The target is ALG13, a subunit of UDP-N-acetylglucosamine transferase from Glomeromycetes. The site is largely helical, with adjoining loops, and combines hydrophobic patches with charged side chains. The binder is a 71-residue minibinder of four helices.

Target sequence, possibly a single domain: MSENGRIIFVTVGSTGFDQIISLVTSTPFLQLLISQGFAKLVVQYGKSRNSFIKMQKNFINEIEIIGYDYKPSLREDMKIADLIISHAGSGSILEILRLYKPLIVVANENLMDNHQIELAIELQSKGYLVYSSISNLLETLKSFNYKNLIPFPQPNETLFANILNEEMNVDI

Starting binder sequence: SAERFARKVGRQIERRAPGSLELRLIYSHFVTLLAAGIGDLDEQSRRALGEVDARAVERFLRDFARERAAQ

Folding the sequences together gives this model.
């Protein structure tokens, strides 16, 4: 945890997620971030630029707010963050968990596949991350305690590869 | 087909590592790559999968693309 203030990274994927962007840049949310010691908010907003730019004038002297639509890699923003809020993309979740970063996954339950929601809930049940709906996100952040999170297991670097190779193998 | 192969892989994951959330995340991402018809992994996918799994997946995607081209 940095003595110069904490950093939170929000990522919503390439297509965007207007409701999350509007929420995380709202006055109540920014006030909560400031009260929790966050000095910097980085937002990867995809196609939700209009939702992002509506808020930029409210708190620039108290919390640094940086936004962008895309980068070739989000890894540097993930690595410097003290907390990450992410959409429910499996690639993003896996990358973040393997960086051992505290993670809140946010889903729009009206639009999500049941399998993606079920996976996020199971990951929460094992203590690897916290799952939240959009409507609950502010309360989730208020109660968030990263000390209760369990580190995601180290990769089993060979098991998936072995399964894949065995299923491809149509040996004689 | 890619879908049939993916289901076979999914069943093996359930048999050999039941309840593994790591493998379910990897599998979910693998299915997305198959559906997109990607032959080479981008940097995000390589980091998400890890070095060994990424090499195996990339080898498969190239072989699968080669088979489709031969039809």

All structures and effects on binding described here come from computation rather than experiment. Each mutant is made from, and compared with, the best variant so far, termed the working design.

## Mutant 1: I13→F

I13, in binder helix 1, rests against target F160. The binder with I13→F is predicted to be a weaker hit than the starting design, which is retained. F13 reaches target I163 as well as F160, but binder V9 loses contact with F160, suggesting that the larger ring disturbs neighbouring packing.

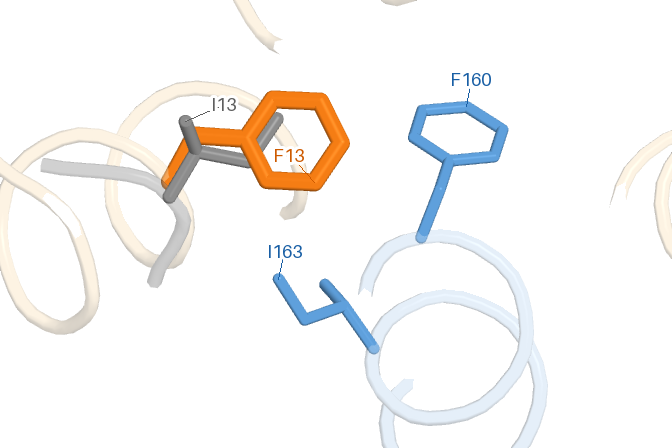
I13→F beside target F160 and I163, with the old side chain in gray, the new in orange and target residues in blue. Here and below, any dashes link polar atoms that lie close in one sampled model; a bond that most other predictions lack is treated as absent in the text.

## Mutant 2: I26→L and A56→V

Binder I26 in helix 2 touches target F160, and binder A56 in helix 4 touches target A161. Introducing I26→L and A56→V gives no appreciable shift in predicted binding, and neither is kept. L26 additionally reaches target L94, and V56 target L164, while binder V9 moves from target F160 to L164. These conservative changes seem to redistribute packing without improving it.

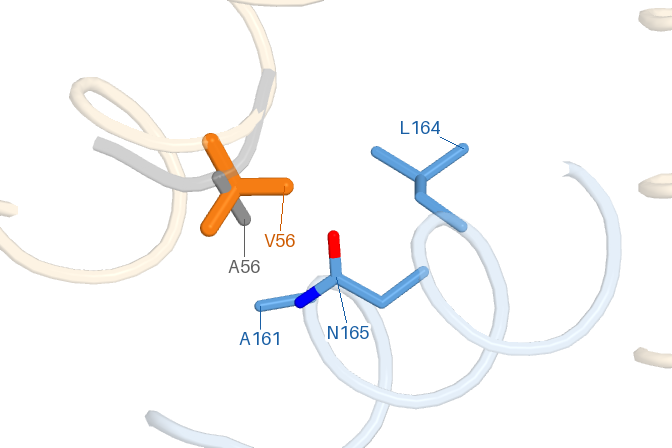
A56→V beside target A161, L164 and N165.

## Mutant 3: E22→V and H29→L

In binder helix 2, E22 forms a salt bridge with target R98, a hydrogen bond to the N156 backbone and contacts with F152 and P155; binder H29 lies against target G91. The pair E22→V and H29→L merits attention because it improves predicted binding, and both enter the working design. V22 keeps only the nonpolar contacts, and L29 still meets G91. Leucine may suit the surface at this glycine better than polar histidine does, although the two mutations are not separated here.

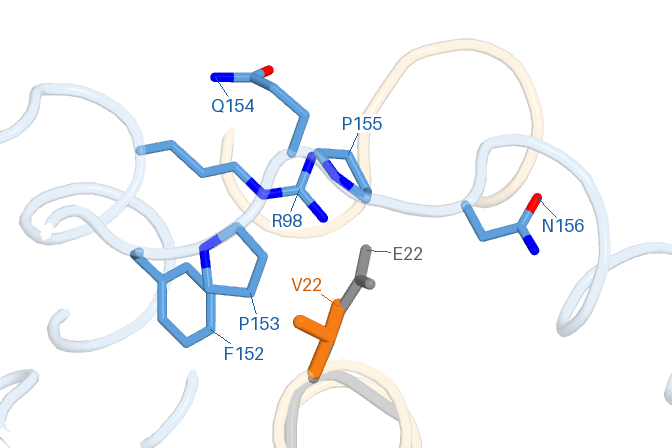
E22→V beside target R98, F152, P155 and N156.

## Mutant 4: L25→W and L49→Q

L25, in binder helix 2, sits among target S90, I93, L94, L119 and L123, whereas L49 in helix 3 only grazes target R98. The binder with L25→W and L49→Q is a far weaker predicted hit than the working design and is discarded. It cannot be placed reliably on the target. Tryptophan is plausibly too large for the pocket, but L49→Q may contribute.

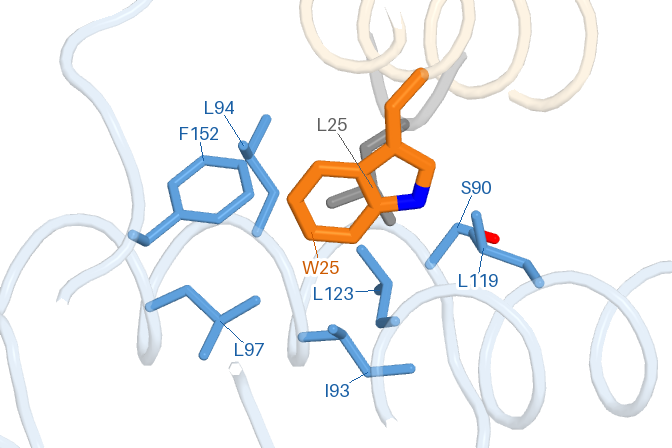
L25→W among target S90, I93, L94, L119 and L123.

## Mutant 5: D53→S

D53, in binder helix 4, contacts target F160 and hydrogen-bonds to the backbone of target A161. Introducing D53→S leaves predicted binding about the same, so aspartate stays. Serine still touches F160 and bonds instead to the backbone of target E157, so one hydrogen bond apparently substitutes for another.

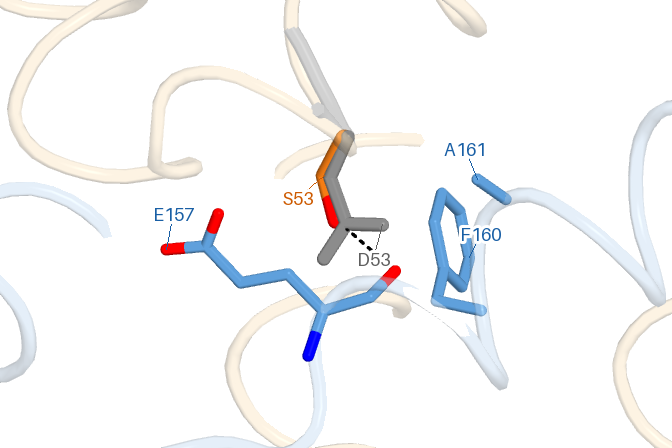
D53→S beside target E157, F160 and A161.

## Mutant 6: L25→H

Binder L25 occupies the mostly nonpolar pocket lined by target I93, L94, L119 and L123. L25→H is of interest because it greatly impairs predicted binding; leucine is retained. Histidine gains a hydrogen bond to target S90 but no longer reaches I93 or L123, and binder R24, S28 and L29 lose their respective contacts with target L119, S90 and G91. A polar ring probably fits this pocket poorly and unsettles the surrounding part of helix 2.

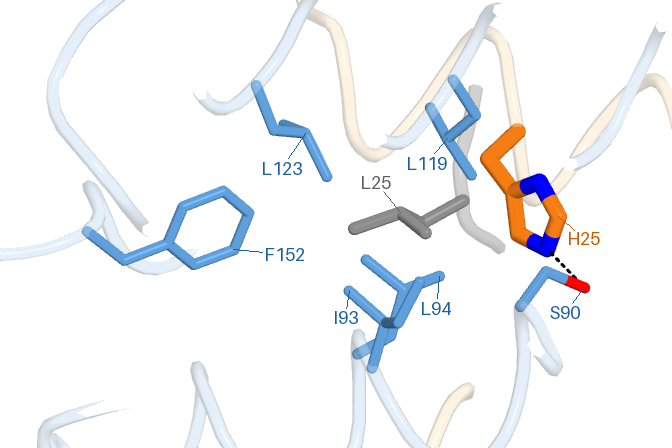
L25→H among target S90, I93, L94, L119 and L123.

## Mutant 7: K8→R and D63→Y

K8, in binder helix 1, forms a salt bridge with target D171, while D63 in helix 4 has no persistent partner. With K8→R and D63→Y, the binder is predicted to be comparable to the working design, which is unchanged. R8 pairs with both target E167 and D171, and Y63 meets target M168. The added contacts bring no evident benefit, perhaps because they lie at the edge of the interface.

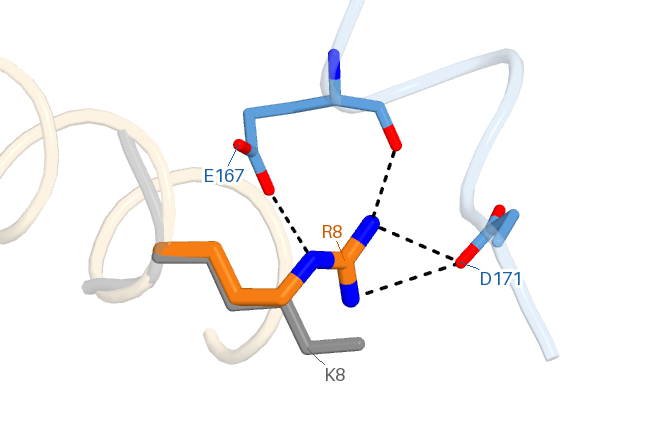
K8→R beside target E167 and D171.

## Mutant 8: V22→E and Q44→E

Binder V22 lies against target F152 and P155, and Q44, in binder helix 3, hydrogen-bonds to target S92. Introducing V22→E and Q44→E produces essentially no shift in computed binding, and neither is adopted. E22 recovers its links to target R98 and N156, whereas E44 loses the S92 bond and only brushes target Y70. A gain at one position may cancel a loss at the other.

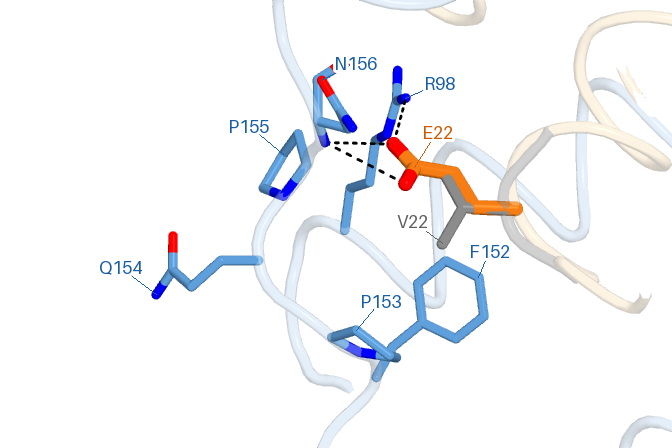
V22→E beside target R98, F152, P155 and N156.

## Mutant 9: L29→N

L29, in binder helix 2, covers target G91. L29→N deserves a look because it impairs predicted binding, so leucine remains. Asparagine makes only marginal contact with target S90 and G91. This suggests that a nonpolar side chain serves better here, consistent with the result of mutant 3.

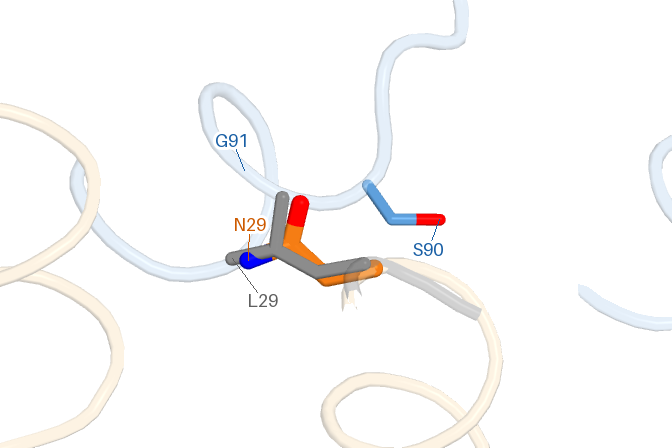
L29→N beside target S90 and G91.

## Mutant 10: I26→K and F60→V

In the working design, I26 touches target L94 and F160, and F60 in helix 4 touches target L164 and M168. The binder with I26→K and F60→V is predicted to be a stronger hit, and both mutations are carried forward. K26 keeps the F160 contact but lies near the like charge of target R98. V60 keeps M168, while binder V9, A56 and V57 gain contact with target L164. The smaller valine may let these neighbours settle closer, but the contacts offer no clear benefit for lysine, and neither mutation can be credited alone.

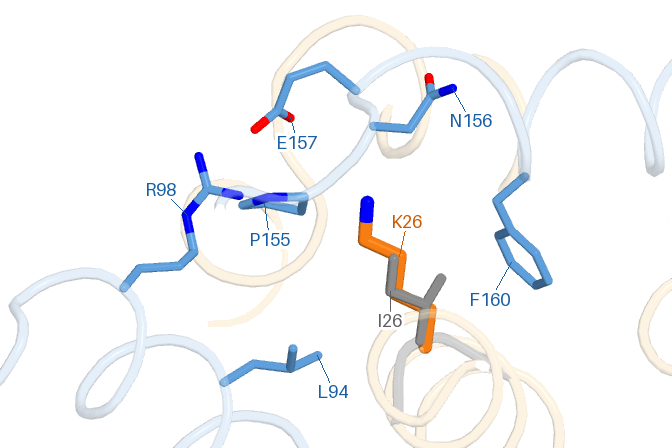
I26→K beside target L94, R98, N156 and F160.

## Mutant 11: V22→E

Binder V22, now one helical turn from K26, still contacts target F152 and P155. Introducing V22→E alone yields an improvement in predicted binding, and it joins the working design. Glutamate preserves that packing and restores the salt bridge to target R98 and the hydrogen bond to the target N156 backbone, to which binder K26 now also bonds. Its negative charge probably eases repulsion between K26 and R98. The result also suggests that H29→L drove the gain in mutant 3, although the sequence background differs.

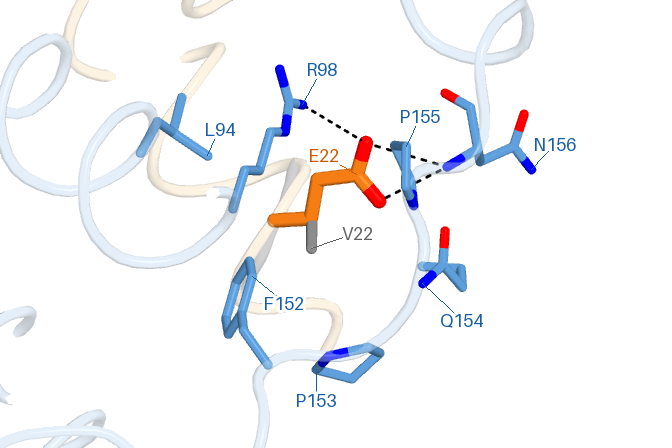
V22→E beside target L94, R98, F152, P155 and N156.

## Mutant 12: K8→R and L25→H

Binder K8 pairs with target D171, and binder L25 fills the pocket around target I93 and L123. The combination of K8→R and L25→H is informative because it severely impairs predicted binding, and it is set aside. No dependable bound arrangement emerges. Histidine is the likelier cause, since it is very damaging alone, whereas R8 is tolerated in mutant 7.

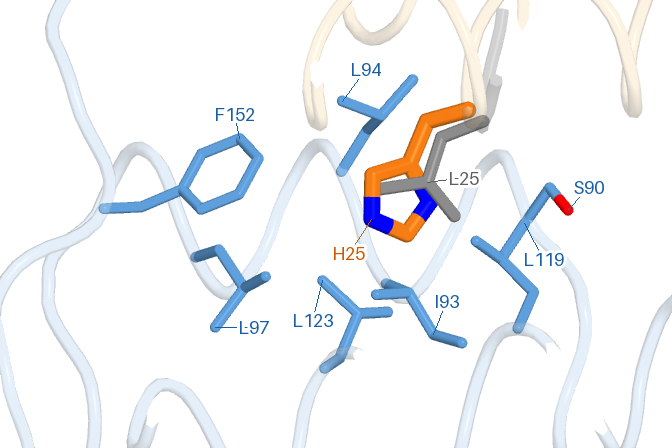
L25→H, laid onto the earlier design's pose, among target S90, I93, L94, L119 and L123.

## Mutant 13: E43→Y

E43, in binder helix 3, makes glancing contact with target P72. The binder with E43→Y is modelled as a hit comparable to the working design, which keeps glutamate. Tyrosine lies against target P72 and S73, but binder R47 loses its hydrogen bond to S73 and its packing against target E95. The exchange appears roughly even.

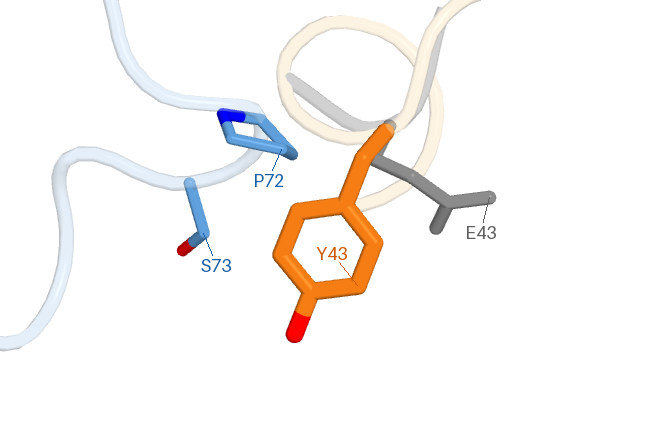
E43→Y beside target P72 and S73.

## Mutant 14: E22→K and Y27→L

In binder helix 2, E22 engages target R98 and the loop from F152 to N156, while Y27 scarcely reaches target F160. Introducing E22→K and Y27→L brings a steep decline in predicted binding, and both are rejected. The modelled complex is too uncertain to assign contacts. Lysine would replace a salt bridge with repulsion near target R98 and binder K26, a likely explanation, though an effect of Y27→L cannot be excluded.

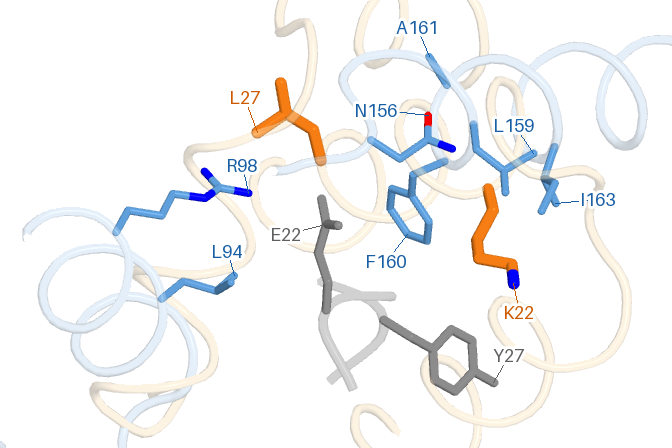
E22→K and Y27→L, laid onto the earlier design's pose, near target R98, N156, L159 and F160.

## Mutant 15: Y27→F and I38→A

Binder Y27 lies at the fringe of target F160, and I38, in a binder loop, makes no lasting target contact. The pair Y27→F and I38→A is worth noting because it hardly moves predicted binding; neither is kept. F27 rests more fully against F160, and A38 remains out of contact. Neither the tyrosine hydroxyl nor the loop side chain seems important.

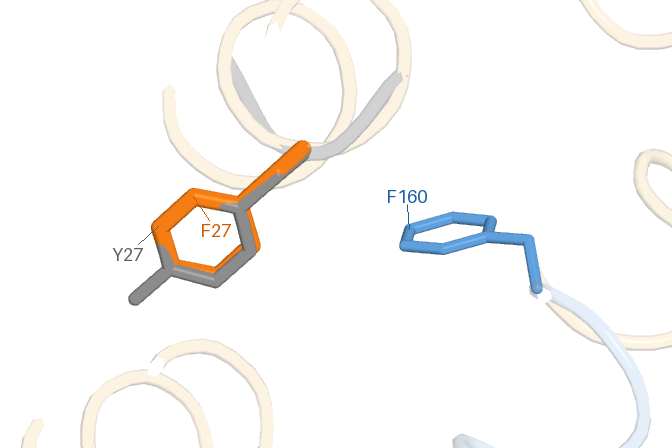
Y27→F beside target F160.

## Mutant 16: V9→F

V9, in binder helix 1, touches target L164 and E167. With V9→F, the binder is predicted to be about as strong a hit as the working design, so valine stays. The ring contacts target F160, I163 and L164, but binder Q12 loses I163 and binder F30 loses F160. Phenylalanine seems to take over surface that its neighbours already cover.

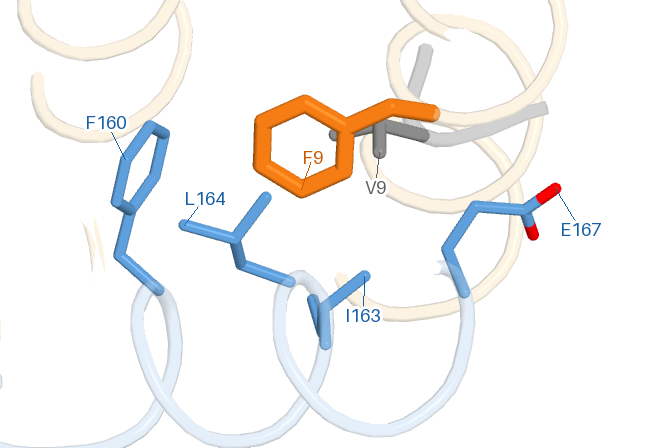
V9→F beside target F160, I163, L164 and E167.

## The resulting design and the target's preferences

The best design overall is mutant 11, which differs from the start by I26→K, H29→L and F60→V. It is predicted to bind far better than the starting design, and its interface is modelled with confidence.

Its sequence is: SAERFARKVGRQIERRAPGSLELRLKYSLFVTLLAAGIGDLDEQSRRALGEVDARAVERVLRDFARERAAQ

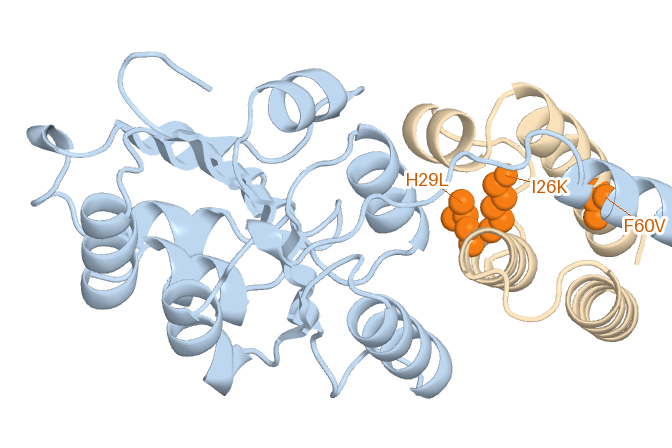
The whole final complex, with the target in pale blue, the binder in pale orange and side chains that differ from the start as orange spheres.

The predictions favor a binder anchored through helix 2. Binder position 25 is best served by leucine, in the pocket formed by target I93, L94, L119 and L123. Position 22 favors glutamate, which links target R98 to the N156 backbone, at least when binder K26 is alongside. Position 29 favors leucine over asparagine, although its contact with target G91 does not persist in the final model.

A second hydrophobic surface, target F160, I163, L164 and M168, is covered by binder residues including F5, V9, I13, L23, F30, A56, V57 and V60. Here the predictions favor nonpolar coverage without extra bulk: larger residues at binder positions 9, 13 and 56 bring no gain, whereas the smaller V60 is favored in combination with K26. Salt bridges from binder K8, R16, R24 and R47 to target D171, E166, E122 and E95, respectively, complete the modelled interface, though their individual value is untested.

The changes to avoid, on these predictions, are a polar or very large ring at binder position 25, a small polar residue at 29, phenylalanine at 13 and, probably, a positive charge at 22. Additional peripheral contacts offer little, particularly where they displace those of a neighbour.